The target was the 4Fe-4S dicluster domain-containing protein from Gemmiger.

Target sequence: MLANAPAHAYRGQCTYCGHCKPCVANLDISMINKFYDLATMQPEVPATVQSHYELLEKTASACIDCHACESRCPFGVKIAERMKKTAELFGC

Starting minibinder sequence: SMVREIRRMGMRVVREARRKVARGSIGAREATRLADELVELNKRLWRAAQSGDSRSVRRIMREIMRKMMKLMRIINN

Predicted complex (target, then binder):
Amino acid sequence: MLANAPAHAYRGQCTYCGHCKPCVANLDISMINKFYDLATMQPEVPATVQSHYELLEKTASACIDCHACESRCPFGVKIAERMKKTAELFGC
Amino acid sequence: SMVREIRRMGMRVVREARRKVARGSIGAREATRLADELVELNKRLWRAAQSGDSRSVRRIMREIMRKMMKLMRIINN
């Protein structure tokens, strides 16, 4: 990764910056993405990651697929698709 | 595995129901109740599968299937 194009170098990667706020469904998208990235580092979701994810006030299944957050993401993350994958991975 | 697929299917139905409720395309009361119940059943299914409780896994999977079918009728009506 070179310093000459930081946003370009991180295209499609969530940096947990929070520019996606606000979410009309009140998802903490940055936190949900942290859980997803942490859980996918291994072949199976670790039980502790699952348990803590379940404690979120709004889990990814609350996403209403409006895509409004994606217009605010400087890195072009496909957030609605990510919320779908996260809900399927964690079952909530 | 069947557990994984049932959980995925359930979440697809829950997300579609919640989306349609938010858009006003279907009434909220029954759809929201079923979606919430399916999420709770999915959490219970995961724990039962982790503990190797095969009897509970089968019982919970049947309940998820039943509620999912009911919610799908609401969504598609």

All structures and effects on binding described here were predicted by computation, and none was measured in an experiment.

## Round 1: K43A

The edit K43A trimmed a lysine in the binder's second helix that had rested against target residues E54 and C92. For K43A, predicted binding to the target was lower, so the starting design remained the parent sequence. The variant could not be placed on the target with confidence. Alanine was probably too short to reach the surface that lysine had covered, and it offered no positive charge near the target's E54.

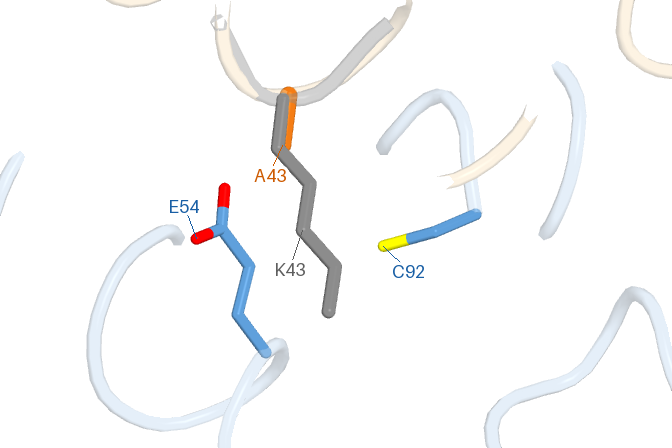
K43A laid onto the parent's pose, with the old side chain gray, the new one orange, and target residues E54 and C92 blue. Here and below, any dashes link polar atoms that lie close in one sampled model; only those that persist from model to model count as bonds in the text.

## Round 2: M11Y

M11Y put tyrosine in the binder's first helix, where methionine had nestled against the target's A87, G91 and C92. The takeaway for M11Y was that predicted binding deteriorated, and the edit was dropped. No reliable bound arrangement emerged. Methionine can bend to follow a surface of small residues, and a rigid aromatic ring may have been unable to do the same.

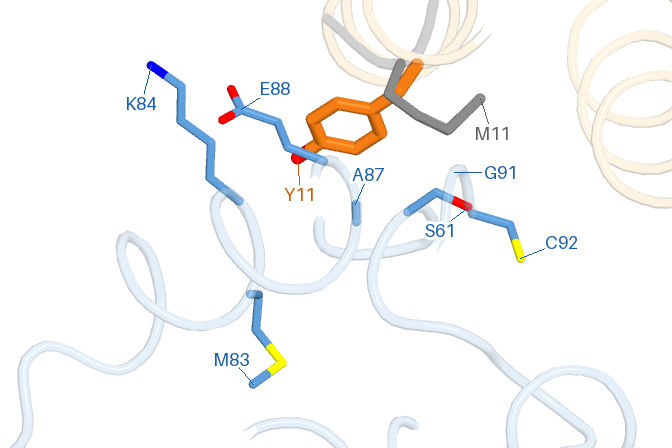
M11Y with nearby target residues, including A87, E88, G91 and C92.

## Round 3: R7L

R7, in the binder's first helix, had formed a hydrogen bond to the backbone of target F90. Introducing R7L gave a decline in predicted binding, and arginine stayed. The variant's position on the target was uncertain. A leucine side chain cannot donate a hydrogen bond, so the edit likely removed a tether to the end of the target chain.

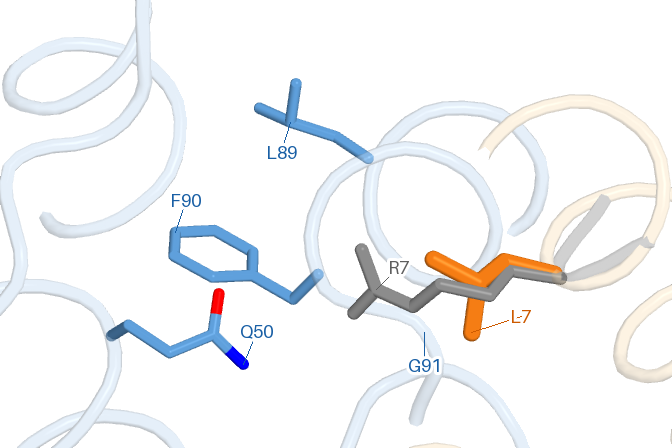
R7L laid onto the parent's pose, beside target residues Q50, L89, F90 and G91.

## Round 4: W46Y

W46Y exchanged one aromatic residue for another in the binder's second helix, where tryptophan had lain against the target's helical residues A47 and Q50. For W46Y, computed binding was lower, and the parent sequence was unchanged. The modelled complex was too uncertain to reveal new contacts. Tyrosine's smaller ring may have covered this patch less well than the broad indole of tryptophan.

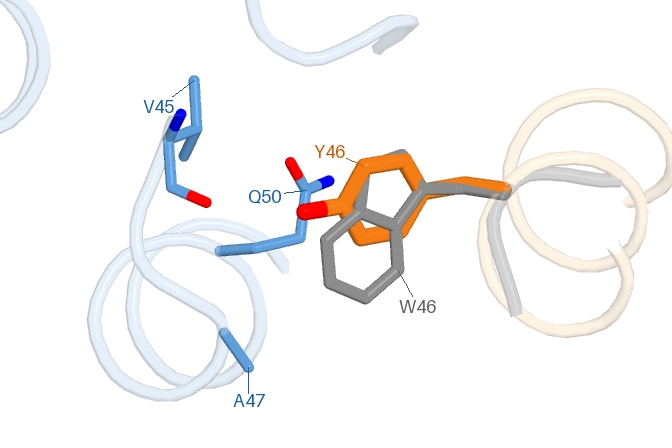
W46Y laid onto the parent's pose, near target residues V45, A47 and Q50.

## Round 5: S25E

S25E placed a negative charge in a binder loop, at a serine with no lasting contact with the target. The takeaway for S25E was that predicted binding improved greatly, and this variant became the parent sequence.

The glutamate made no steady target contact either. Elsewhere, binder R7 settled against target G91, while binder V39 lost touch with target C92. These small shifts did not explain so large a gain. One possibility is that an acidic residue helped balance the charge of this arginine-rich binder.

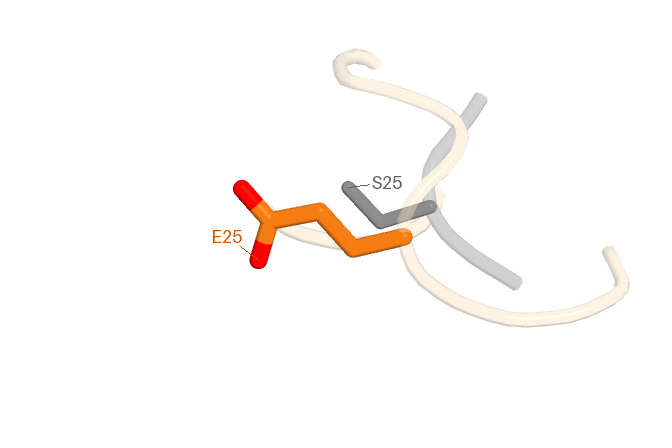
S25E in the binder, with no target residue close enough to be drawn.

## Round 6: R19Y

In the new parent sequence, R19 of the binder's first helix leaned on the target's loop residues I64 and D65. Introducing R19Y brought a steep decline in predicted binding, and the edit was set aside. Tyrosine still touched target D65 but no longer I64, and binder N42 stopped pressing against target G91. A bulky, rigid ring may have fitted poorly beside this loop and disturbed the seating of the binder.

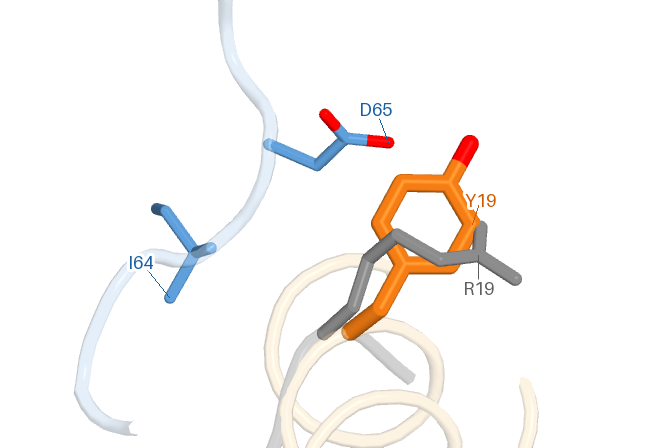
R19Y next to target residues I64 and D65.

## Round 7: R15N

R15N replaced a long, positive side chain in the binder's first helix with a short, neutral amide. The arginine had lain against target S61 and K84. For R15N, predicted binding was much higher, and the edit joined S25E in the parent sequence.

Asparagine rested against target K84 and formed hydrogen bonds to that residue's backbone and to target E88. Binder R4 gained a hydrogen bond to the backbone of target V45, and binder M11 reached target E88. In exchange, binder R18 lost a hydrogen bond to target S61, binder A22 left target I64, and binder R19 came near the like charge of target K84. The short amide probably suited the spacing of polar groups on this target helix, while also removing a positive charge beside its lysine.

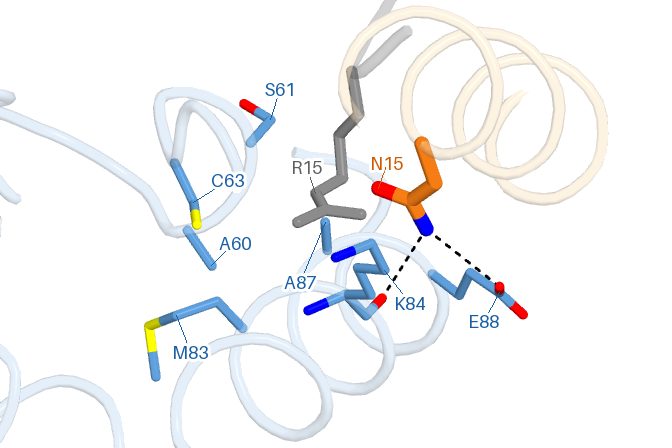
R15N among target residues including S61, K84, A87 and E88.

## Round 8: N15T

N15T swapped the binder's new asparagine, with its hydrogen bonds to target E88 and the K84 backbone, for threonine. The takeaway here was that computed binding deteriorated sharply, so asparagine was retained. Threonine touched only target S61. Binder R18 and A22 regained their earlier contacts with target S61 and I64, while binder R4 lost its bond to target V45. Being small and polar was apparently not enough, since threonine's hydroxyl did not reproduce the amide's bonds.

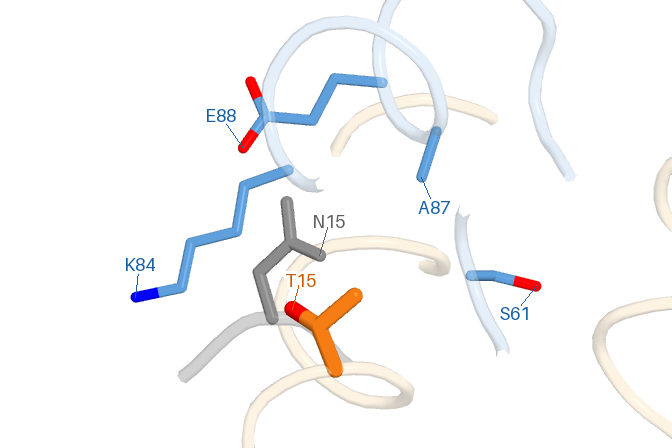
N15T with target residues S61, K84, A87 and E88.

## Round 9: K70E

K70 sat in the binder's third helix and had no consistent contact with the target. Introducing the charge reversal K70E gave an improvement in predicted binding, and the parent sequence now carried S25E, R15N and K70E. The glutamate found no target partner, and no other contact changed, so the contacts offered no explanation. As with S25E, reducing the binder's excess positive charge may have helped indirectly.

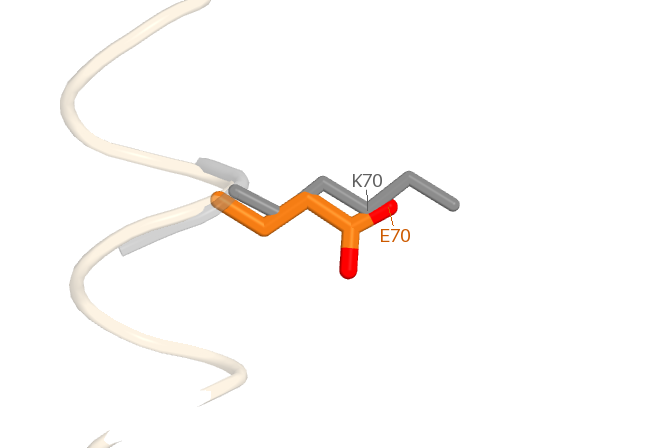
K70E in the binder, with no target residue near enough to show.

## Round 10: R19T

R19T shortened an arginine in the binder's first helix that now rested against target K84, close to its positive charge. For R19T, predicted binding was about steady, and the parent sequence kept arginine. Threonine formed hydrogen bonds to target D65 and K84, but binder N15 lost its bond to target E88. The new bonds and the relief of repulsion may have been offset by that loss one helical turn away.

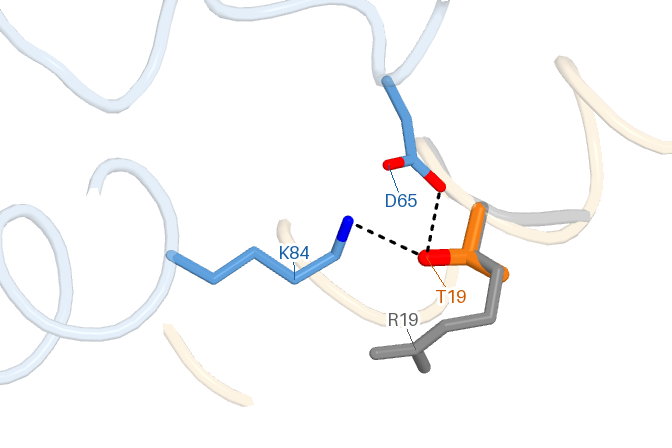
R19T beside target residues D65 and K84.

## Round 11: N15Q

N15Q lengthened the binder's amide side chain by one methylene group, at the position that bonded to target E88 and the K84 backbone. The takeaway for N15Q was that predicted binding deteriorated, and the edit was not carried forward. Glutamine still touched target K84 but made neither hydrogen bond. Binder R18 gained contacts with target S61 and A62, while binder R4 lost contacts with target E44 and V45. Because the amide itself was preserved, its reach was probably what mattered.

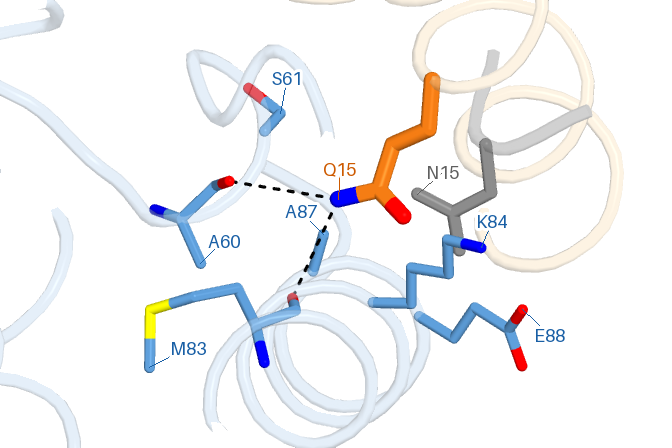
N15Q among target residues including S61, K84 and E88.

## Round 12: R7Y

By this point, R7 in the binder's first helix formed a salt bridge with target E54, bonded to the backbone of target F90 and lay against target G91. Introducing R7Y produced a large decline in predicted binding, and arginine stayed. No dependable placement of the variant was found. Like leucine before it, tyrosine lacked the charged guanidinium group, which seemed well suited to engaging an acid and a backbone carbonyl together.

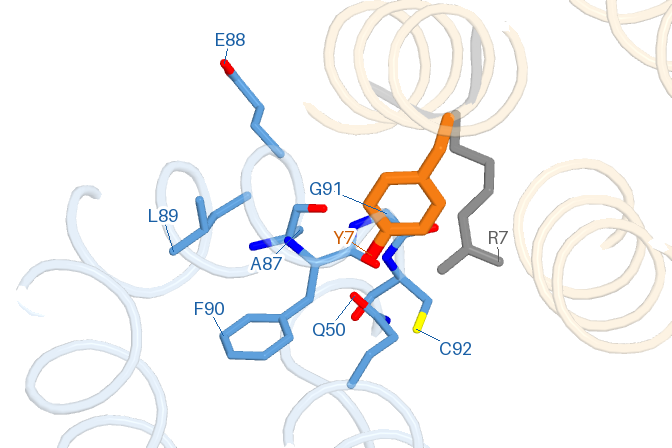
R7Y laid onto the parent's pose, with target residues including Q50, F90, G91 and C92.

## Round 13: N15T

N15T was tried again, now in a binder carrying K70E, where asparagine still bonded to target E88 and the K84 backbone. For N15T in this setting, computed binding was lower, and the parent sequence stood. Threonine again touched only target S61. Binder R18 and R19 picked up contacts with target S61 and D65, while binder R4 lost contacts with target E44 and V45. The recurring pattern suggested that asparagine helped set how the whole first helix lay on the target.

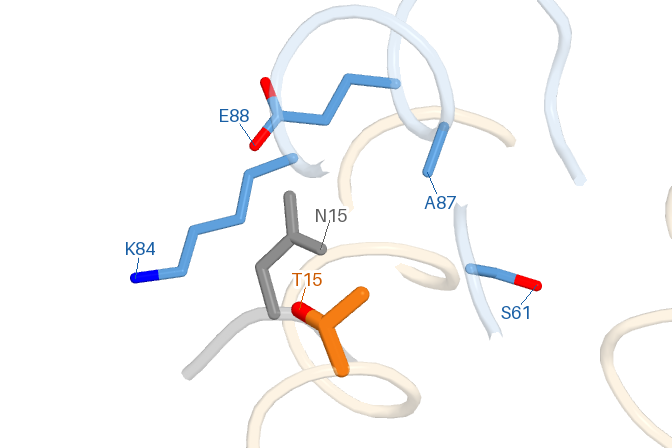
N15T shown alongside target residues S61, K84, A87 and E88.

## Round 14: M11Y

M11Y returned to the methionine in the binder's first helix, which now touched target E88 as well as A87, G91 and C92. The takeaway this time was that predicted binding deteriorated severely, and methionine was kept. Again, the complex could not be modelled with confidence. A loss in both backgrounds supported the idea that this patch preferred a slender, flexible side chain to a ring.

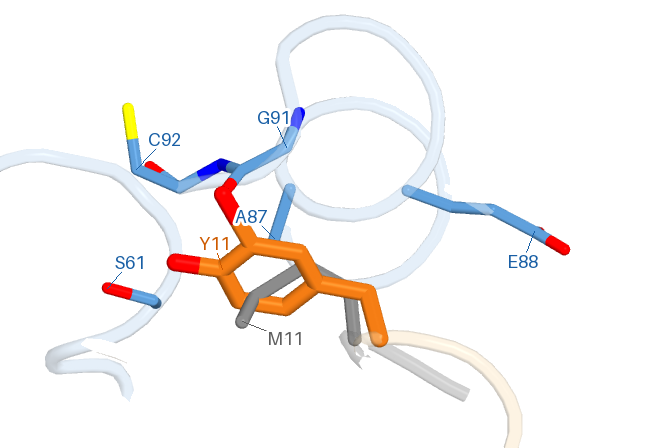
M11Y with target residues S61, A87, E88, G91 and C92.

## Round 15: T32I

T32, in the binder's second helix, had no persistent contact with the target. Introducing the more hydrophobic T32I led to a decline in predicted binding, and the edit was discarded. Isoleucine made no steady contact either, yet binder R4 and M11 no longer rested against target E44 and C92, respectively, and binder N15 lost its bond to target E88. A shift in the binder's own helices could have been responsible, though the contacts did not show a cause.

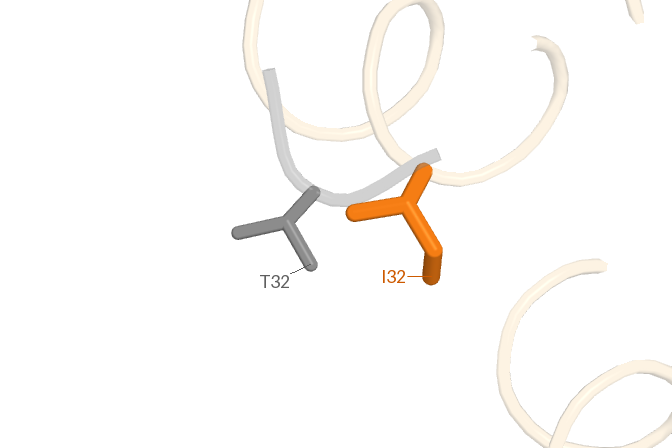
T32I in the binder, with no target residue within drawing distance.

## Round 16: R8K

R8K exchanged one positive residue for another in the binder's first helix, where arginine had leaned on target E88. For R8K, predicted binding was essentially steady, and the parent sequence was left as it was. Lysine kept the same contact, although binder R4 lost its salt bridge with target E44 and binder R19 no longer rested on target K84. Either long, basic side chain seemed able to serve beside this glutamate.

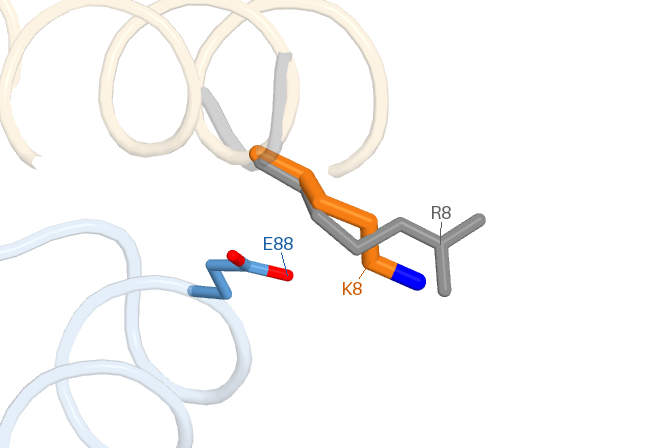
R8K next to target residue E88.

## Round 17: G27P

G27P replaced a flexible glycine with proline in a binder loop, at a position without a stable target contact. The takeaway for G27P was that predicted binding held roughly steady, and the edit was not adopted. Proline also stayed clear of lasting contact, and the loop presumably absorbed the added stiffness without disturbing the interface.

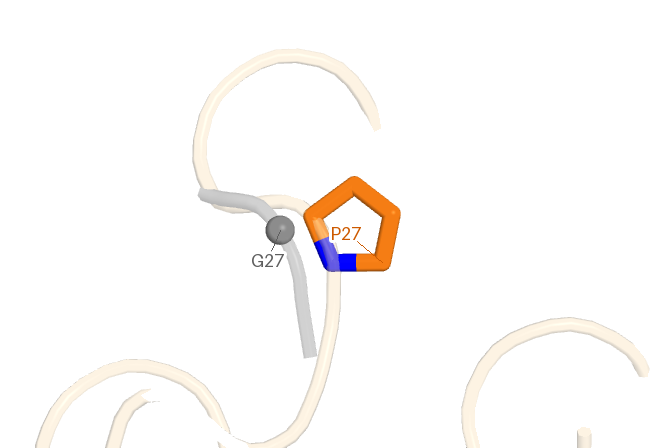
G27P in the binder, with no target residue close enough to appear.

## The final design and what the target favored

The best design overall was the parent sequence from round 9, carrying R15N, S25E and K70E. Its predicted binding was far better than that of the starting design, and its interface was modelled with confidence.

Final sequence: SMVREIRRMGMRVVNEARRKVARGEIGAREATRLADELVELNKRLWRAAQSGDSRSVRRIMREIMRKMMELMRIINN

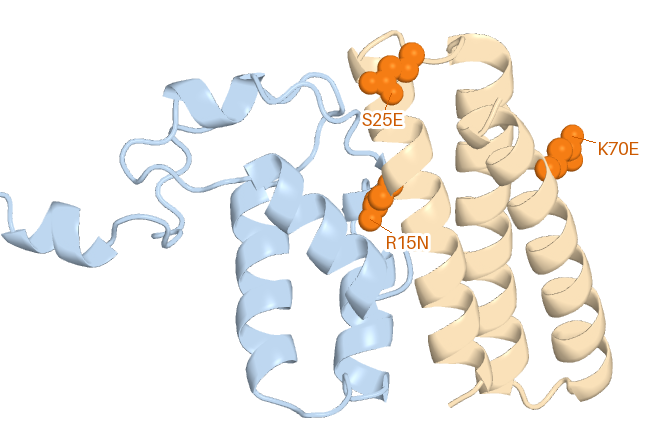
The whole final complex, with the target pale blue, the binder pale orange, and the side chains that differ from the start as orange spheres.

The predictions favored a binder whose first helix lay along the target from K84 to C92. At binder position 15 they preferred asparagine, whose short amide bonded to target E88 and the K84 backbone, over arginine, threonine or glutamine. They favored arginine at position 7, facing target E54 and the F90 backbone, and flexible methionine at position 11, against target A87, E88, G91 and C92. On the binder's second helix, lysine was preferred to alanine at position 43, beside target C92, and tryptophan to tyrosine at position 46, which ended up against target Q50 and E54.

Binder R4 and R12 added salt bridges to target E44 and E88, and binder R18 and N42 bonded to the target backbone at S61 and G91, though none of these was edited. Lysine was tolerated at binder position 8, threonine at 19 and proline at 27. Away from the interface, glutamate was favored at binder positions 25 and 70, for reasons the contacts left open. The predictions argued against tyrosine at binder positions 7, 11 and 19, leucine at 7 and isoleucine at 32. Overall, they favored keeping the positive residues that met the target's acids, reducing positive charge elsewhere, and matching side-chain length to the hydrogen bonds the target offered.